The target was a bacterial toxin of the HicA family, part of a type II toxin-antitoxin system. Its binding site comprised a surface of strands, the adjoining loops and one side of a helix.

Target sequence: MSVDKKFLKKLLSGLVDRNLRFEDLRKLLRDFGFQERIKGSHHIFFKSGIEEIINLQPLENGKAKPYQVKQVRNLILKYKLHKGVADV

Starting minibinder, 90 residues: NPPIKKGKAILEEKGRKVLVEFEYNRKTGEASVFIELPNGKTADISADSYTNADDLVNVAIDLFKEVFSSEEAMQLGLDFAVALIDVLEN

Predicted structure:
């Protein structure tokens, strides 16, 4: 398990959605075992057993879009992905 | 570049075809999709901004589940997402 616990805690808090880096969000999904398909500027994430597809696109400044941060948080909570990470 | 972008795709799973037509208005950010399922059922779905495109994919997946298994609908959803992004970005 290589999930960044500090980043995950910030994400789950909901307090810093406007200030999370796209690459950190991308890595988090890969560490949770999502597969990634890239099309243009879009990064399409999917995983067996999860009904949703997550499409991420960075802002010009390298930050994640707040709406997409919220979508990822809600998906983590729905599937309880954070329960497999100690101290989170 | 024209302000309204259009696209068509035929998605296929186990020999059954889903027809999709996309329309994206660059001026308003509105996107709409027409879908025809193999059983003849049709649906129109829309989003009122580019930031809602993810909702279109997941709405389409739910619609595909009316005719396809959950696993089949996911595969169609991935192909749908690729086709939609082509319209949004090209």
């Amino acid at each position: 398990m290589s999930v960044d616990k500090k980043f995950l805690k910030k994400l789950l808090s909901g307090l810093v959605d406007r200030n999370l880096r796209f690459e950190d969000l991308r890595k988090l999904l890969r560490d949770f075992g999502f597969q990634e398909r890239i099309k243009g500027s879009h990064h399409i994430f999917f995983k067996s057993g999860i009904e949703e597809i997550i499409n991420l696109q960075p802002l010009e400044n390298g930050k994640a879009k707040p709406y997409q941060v919220k979508q990822v948080r809600n998906l983590i909570l729905k599937y309880k992905l954070h329960k497999g990470v100690a101290d989170v | 570049n024209p302000p309204i972008k259009k696209g068509k795709a035929i998605l296929e799973e186990k020999g059954r075809k889903v027809l999709v037509e996309f329309e994206y208005n660059r001026k308003t950010g509105e996107a709409s999709v027409f879908i025809e399922l193999p059983n003849g059922k049709t649906a129109d779905i829309s989003a009122d901004s580019y930031t809602n495109a993810d909702d279109l994919v997941n709405v389409a997946i739910d619609l595909f589940k009316e005719v396809f298994s959950s696993e089949e609908a996911m595969q169609l959803g991935l192909d749908f997402a690729v086709a939609l992004i082509d319209v949004l970005e090209n």

The binder met this site with two helices, the first contributing residues from Asp54 to Lys65 and the second from Met74 to Glu89. All structures and binding outcomes were computational predictions, and none was tested by experiment. Each round altered the reference, meaning the best design so far.

In round 1, Leu78→Glu/Ile85→His lowered predicted affinity. Binder Leu78 had rested against target Phe46 and Ile53, and Ile85 against target Lys39, His42 and Ile44. The variant could not be placed reliably. A carboxylate probably suited the hydrophobic patch poorly, although the two replacements were not separated.

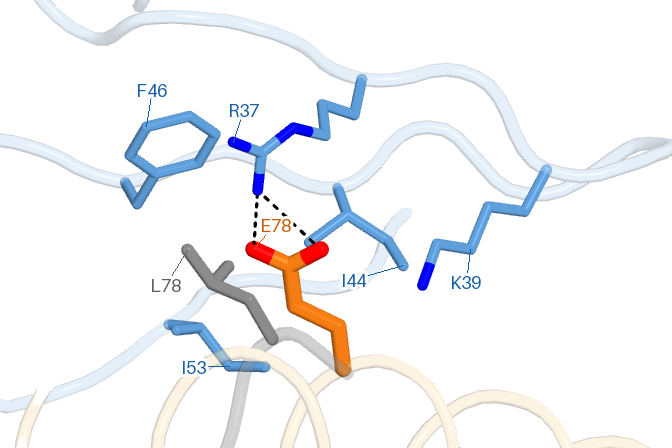
Leu78→Glu near target Phe46 and Ile53, with the old side chain gray, the new one orange and target residues blue. Throughout, dashed lines are the polar contacts of just the one model drawn; the text counts only contacts that most of the models share.

Round 2 tested Glu89→Asp, and predicted affinity was lower. The glutamate had formed hydrogen bonds to target Ser41, His42 and Gln57. Aspartate, one methylene shorter, may have reached them less easily, but no dependable complex emerged to show this.

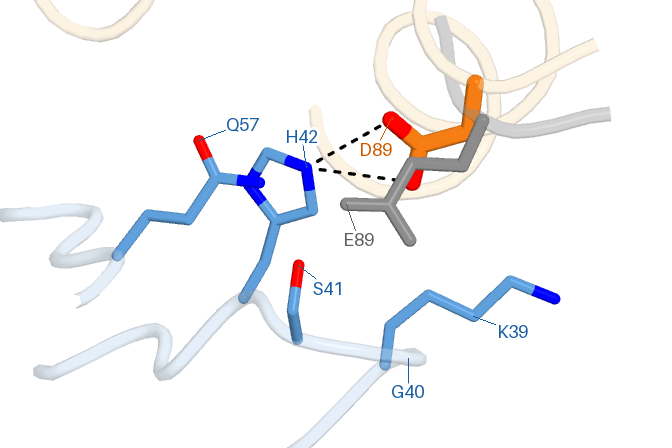
Glu89→Asp beside target Ser41, His42 and Gln57.

Ile85→Asn, in round 3, gave lower predicted affinity. The binding geometry became uncertain, suggesting that in this background a small amide did not compensate for the isoleucine's packing against target Lys39, His42 and Ile44.

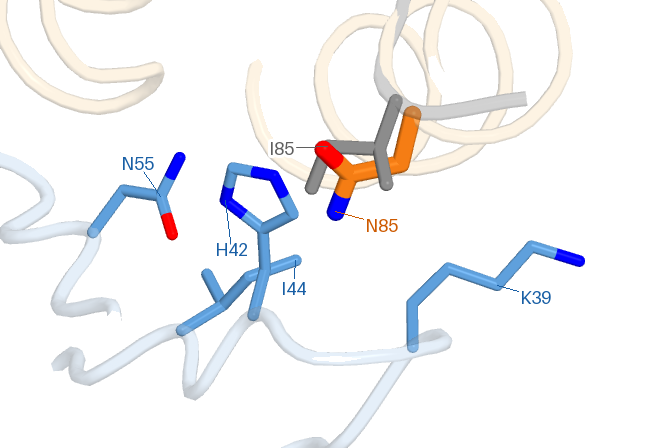
Ile85→Asn, overlaid on the reference pose, with target Lys39, His42, Ile44 and Asn55.

With Ala81→Tyr/Ile85→Tyr in round 4, predicted affinity fell. Binder Ala81 had only grazed target Ile44, which Ile85 also contacted. Two aromatic rings a helical turn apart may have crowded this spot, though the variant's placement was unresolved.

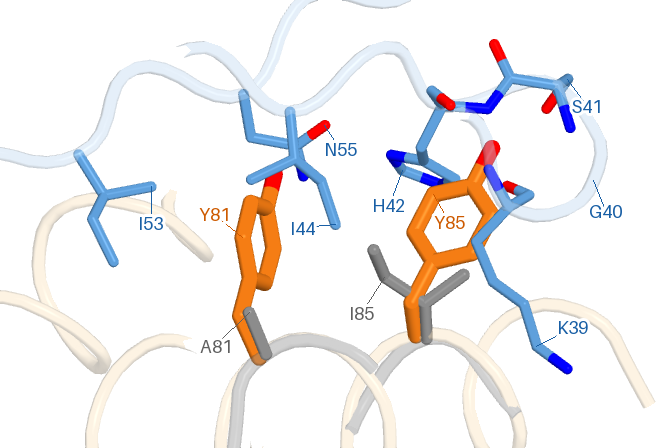
Ala81→Tyr/Ile85→Tyr, overlaid on the reference pose, near target His42, Ile44 and Ile53.

Round 5 introduced Asp55→Leu/Leu78→Tyr, for which predicted affinity was lower. Leucine could not reproduce the hydrogen bond from binder Asp55 to target Tyr67, while tyrosine added bulk and a hydroxyl near target Phe46 and Ile53. Either could have been responsible, and no reliable arrangement was obtained.

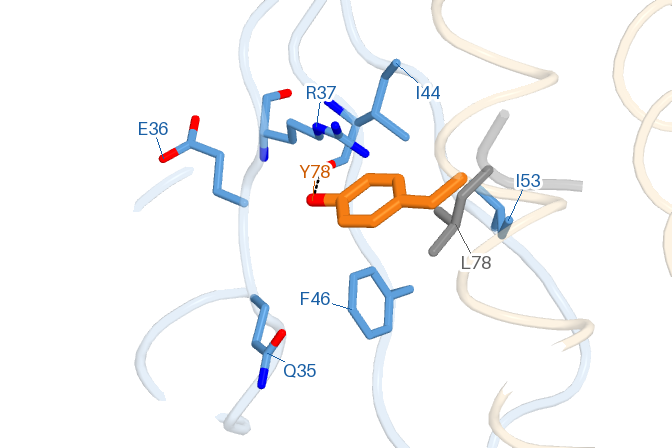
Leu78→Tyr among target Arg37, Ile44, Phe46 and Ile53.

The charge reversal Glu89→Lys in round 6 reduced predicted affinity. Lysine cannot accept hydrogen bonds as glutamate does, so it presumably matched target Ser41, His42 and Gln57 poorly. Its own contacts could not be assigned.

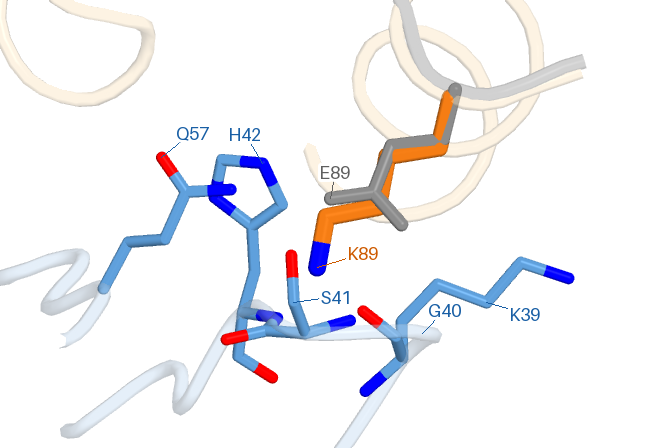
Glu89→Lys, overlaid on the reference pose, beside target Ser41, His42 and Gln57.

In round 7, Ile61→Gly led to lower predicted affinity. It removed a side chain that had leaned on target Ile53 and left the complex poorly defined. The flexibility of glycine may also have loosened the first helix.

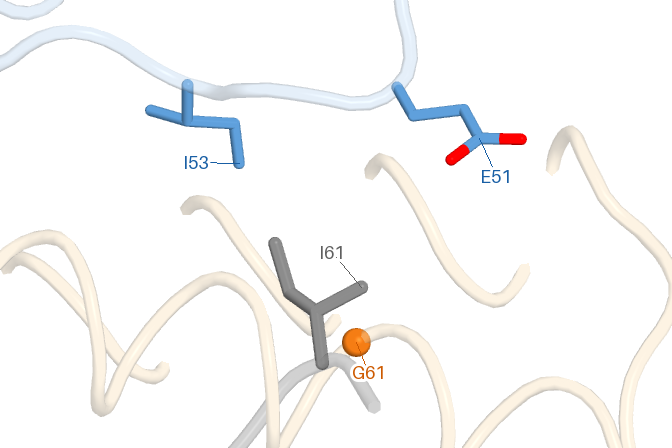
Ile61→Gly opposite target Glu51 and Ile53.

Round 8 combined Val82→Asp/Ile85→Asn, and predicted affinity was far higher. Whereas Val82 had lain against target Lys39, Asp82 formed a salt bridge with target Arg37. Asn85 kept contact with target Lys39 and His42, exchanging Ile44 packing for a hydrogen bond to target Asn55. Elsewhere, binder Asp54 gained a hydrogen bond to target His42, another from its backbone to Asn55, and a salt bridge with target Lys65. Because Asn85 alone had been unfavorable, Asp82 made the difference in that background, but whether it needed Asn85 was untested. Both replacements entered the reference.

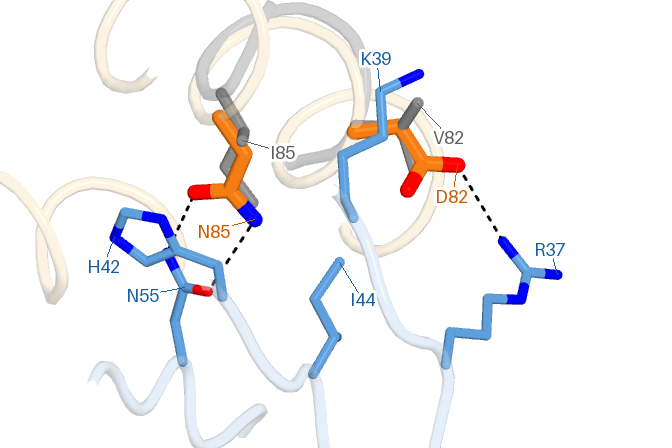
Val82→Asp/Ile85→Asn with target Arg37, Lys39, His42 and Asn55.

Asn52→Trp/Leu78→Gln followed in round 9, with far lower predicted affinity. Binder Asn52 had merely brushed target Tyr67, whereas Leu78 had covered target Phe46 and Ile53. No trustworthy pose resulted, perhaps owing to lost hydrophobic packing, the large indole, or both.

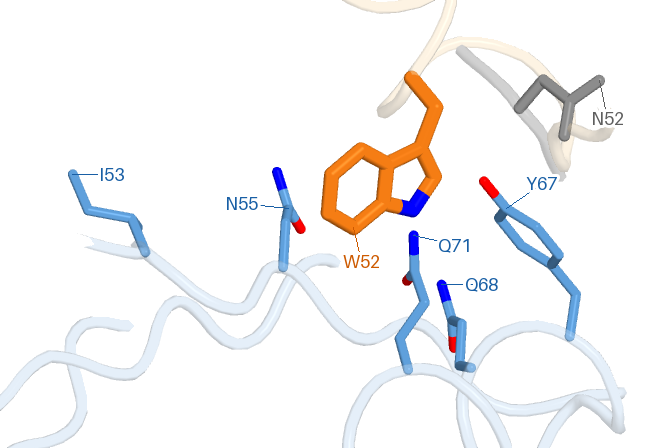
Asn52→Trp near target Tyr67, Gln68 and Gln71.

In round 10, Asp54→Phe/Glu89→Asp lowered predicted affinity sharply. Binder Asp54 had hydrogen-bonded to target His42 and Gln68 and paired with target Lys65, whereas the phenyl ring lay against target Ile53, Ile54 and Gln71. Asp89 bonded to target Ser41, His42 and Gln57 but lacked the glutamate's bonds to the target backbone. A new salt bridge from binder Asp79 to target Arg37 evidently did not offset these losses.

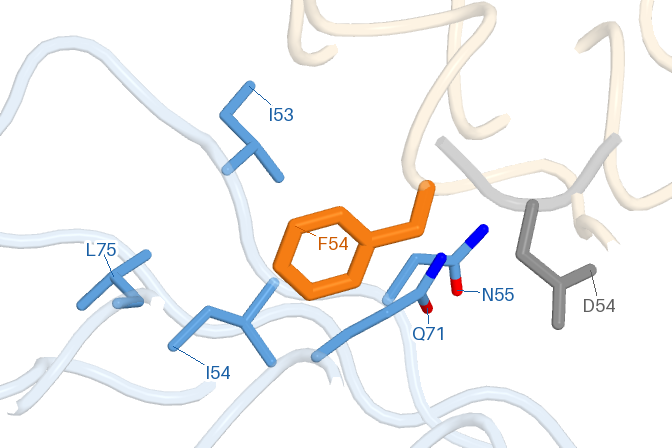
Asp54→Phe near target Ile53, Ile54 and Gln71, with the reference binder overlaid on the new pose.

Round 11 examined Asp54→Phe alone, and predicted affinity was far lower. The ring touched target Ile53, Ile54, Asn55 and Gln71 but supplied none of the aspartate's polar bonds, and binder Glu89 lost its bond to the backbone of target His42. This replacement was therefore sufficient for a large loss without Asp89.

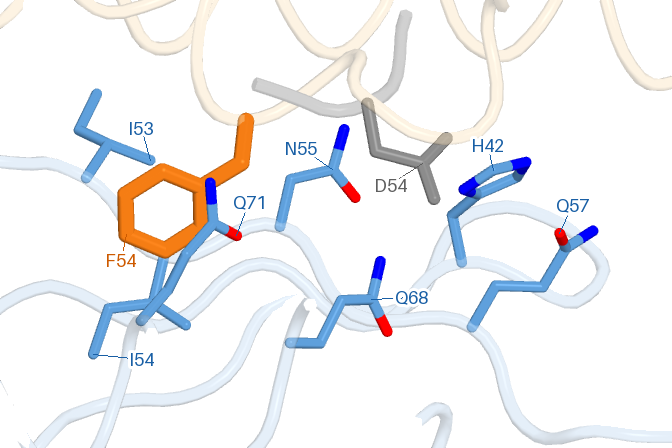
Asp54→Phe among target His42, Ile53, Asn55, Gln68 and Gln71.

For Gly77→Met/Leu78→Lys in round 12, predicted affinity dropped steeply. Binder Gly77 had made marginal contact with target Ile53, alongside Leu78. The variant had no well-defined placement, plausibly because a charge now faced the hydrophobic patch or because methionine lacked room.

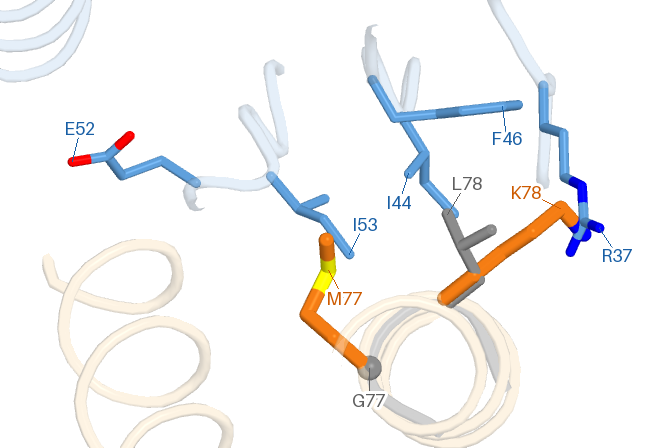
Gly77→Met/Leu78→Lys, overlaid on the reference pose, near target Arg37, Phe46 and Ile53.

Asp54→Ser, in round 13, gave far lower predicted affinity. Serine hydrogen-bonded to the backbone of target Asn55, but the links to target His42, Gln68 and Lys65 disappeared. Polarity alone seemed insufficient without the carboxylate's charge and reach.

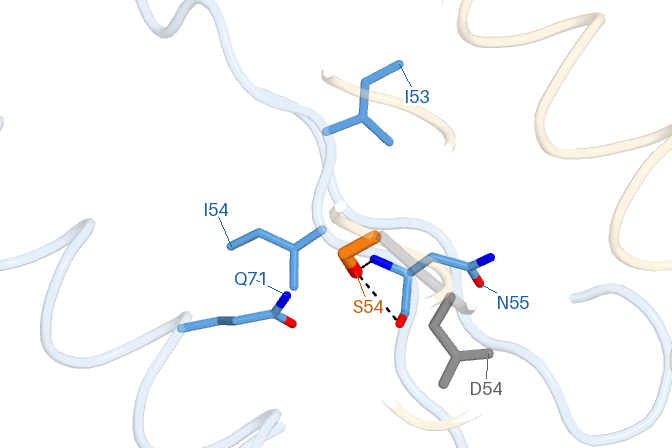
Asp54→Ser near target Ile53, Asn55 and Gln71, with the reference binder overlaid on the new pose.

Round 14 paired Thr51→Asp/Asp82→Glu and yielded higher predicted affinity. Binder residue 51 still rested on target Tyr67, and residue 82 still formed a salt bridge with target Arg37, so the contacts did not explain the gain. Longer reach or added negative charge might have helped, but neither replacement was isolated. Both were carried forward.

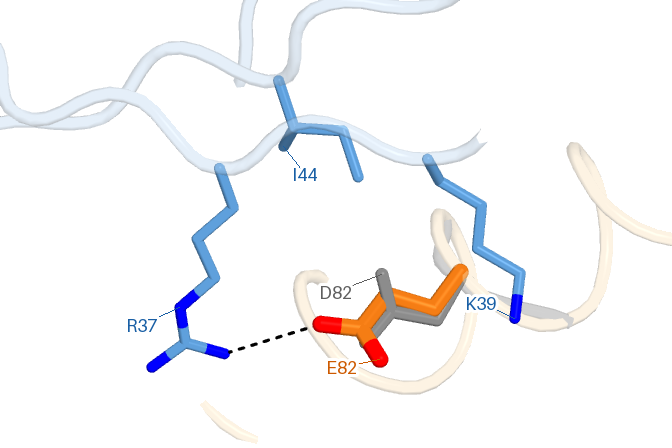
Asp82→Glu with target Arg37, Lys39 and Ile44.

When Asp54→Phe was applied to this reference in round 15, predicted affinity was far lower. The ring now lay against target His42, Asn55, Leu56 and Gln57, and the residue's backbone bond to Asn55 survived. Binder Asp51 took over the salt bridge with target Lys65, and binder Tyr50 engaged Gln57, yet these contacts apparently could not replace the Asp54 network.

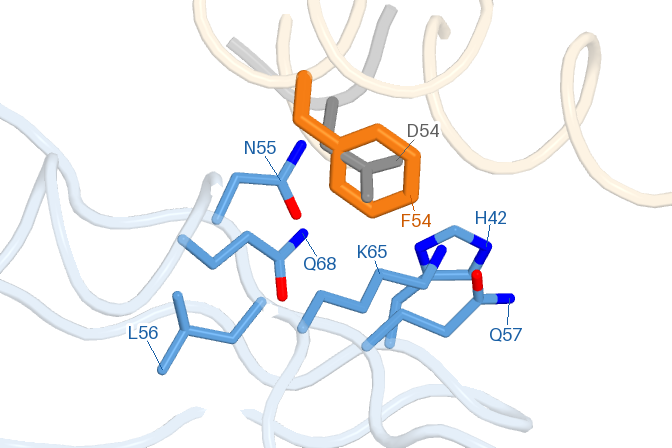
Asp54→Phe among target His42, Asn55, Gln57 and Lys65.

In round 16, Asn52→Gln raised predicted affinity and was retained. The asparagine had hydrogen-bonded to target Tyr67, whereas the glutamine scarcely reached it, so the contacts offered no explanation. Glutamine's greater helical propensity was one possible cause.

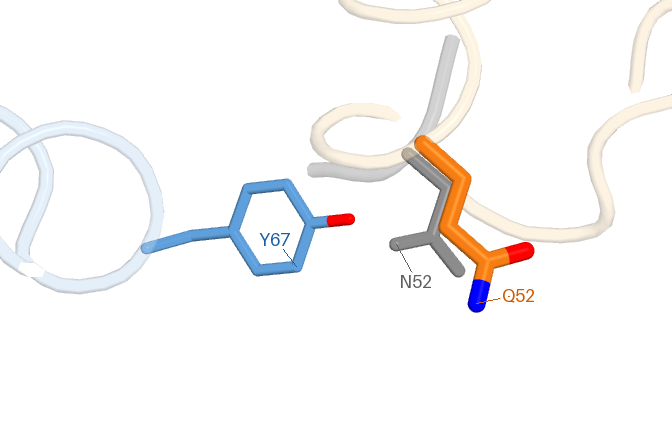
Asn52→Gln beside target Tyr67.

The best design overall carried Thr51→Asp/Asn52→Gln/Val82→Glu/Ile85→Asn. Its interface was modelled with confidence, and its predicted affinity was far higher than that of the start.

Final sequence: NPPIKKGKAILEEKGRKVLVEFEYNRKTGEASVFIELPNGKTADISADSYDQADDLVNVAIDLFKEVFSSEEAMQLGLDFAEALNDVLEN

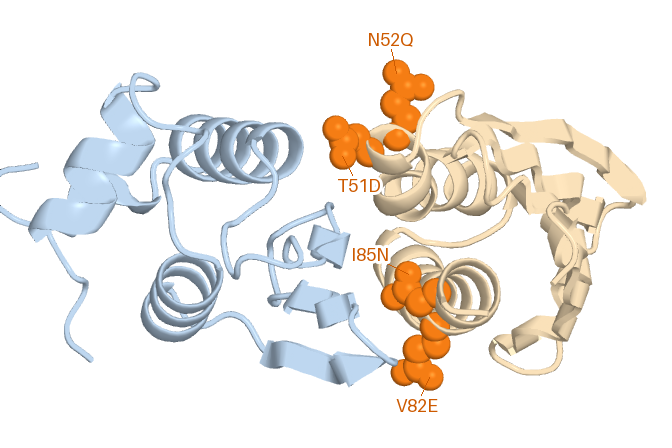
The final complex, with the target pale blue, the binder pale orange and side chains that differ from the start as orange spheres.

Taken together, the predictions favored a hydrophobic center flanked by acidic side chains. Binder Val57, Ile61, Met74 and Leu78 gathered around target Ile53, with Leu78 also covering target Phe46. Nearby, binder Asn58 bonded to the backbone of target Ile53, and binder Lys65 paired with target Glu51. The clearest preference was for aspartate at binder position 54, linking target His42, Lys65 and Gln68. Glutamate was favored at 89, against target Ser41 and His42, as was an acid at 82 facing target Arg37, here accompanied by Asn85. Asp51 and Gln52 were accommodated beside target Tyr67, for reasons that remained unclear.

The predictions disfavored phenylalanine or serine at 54, a shorter or positive side chain at 89, glycine at 61, and Asn85 without the acid at 82. Paired tyrosines at 81 and 85 also fared poorly, as did every variant lacking Leu78, although that leucine was never replaced alone.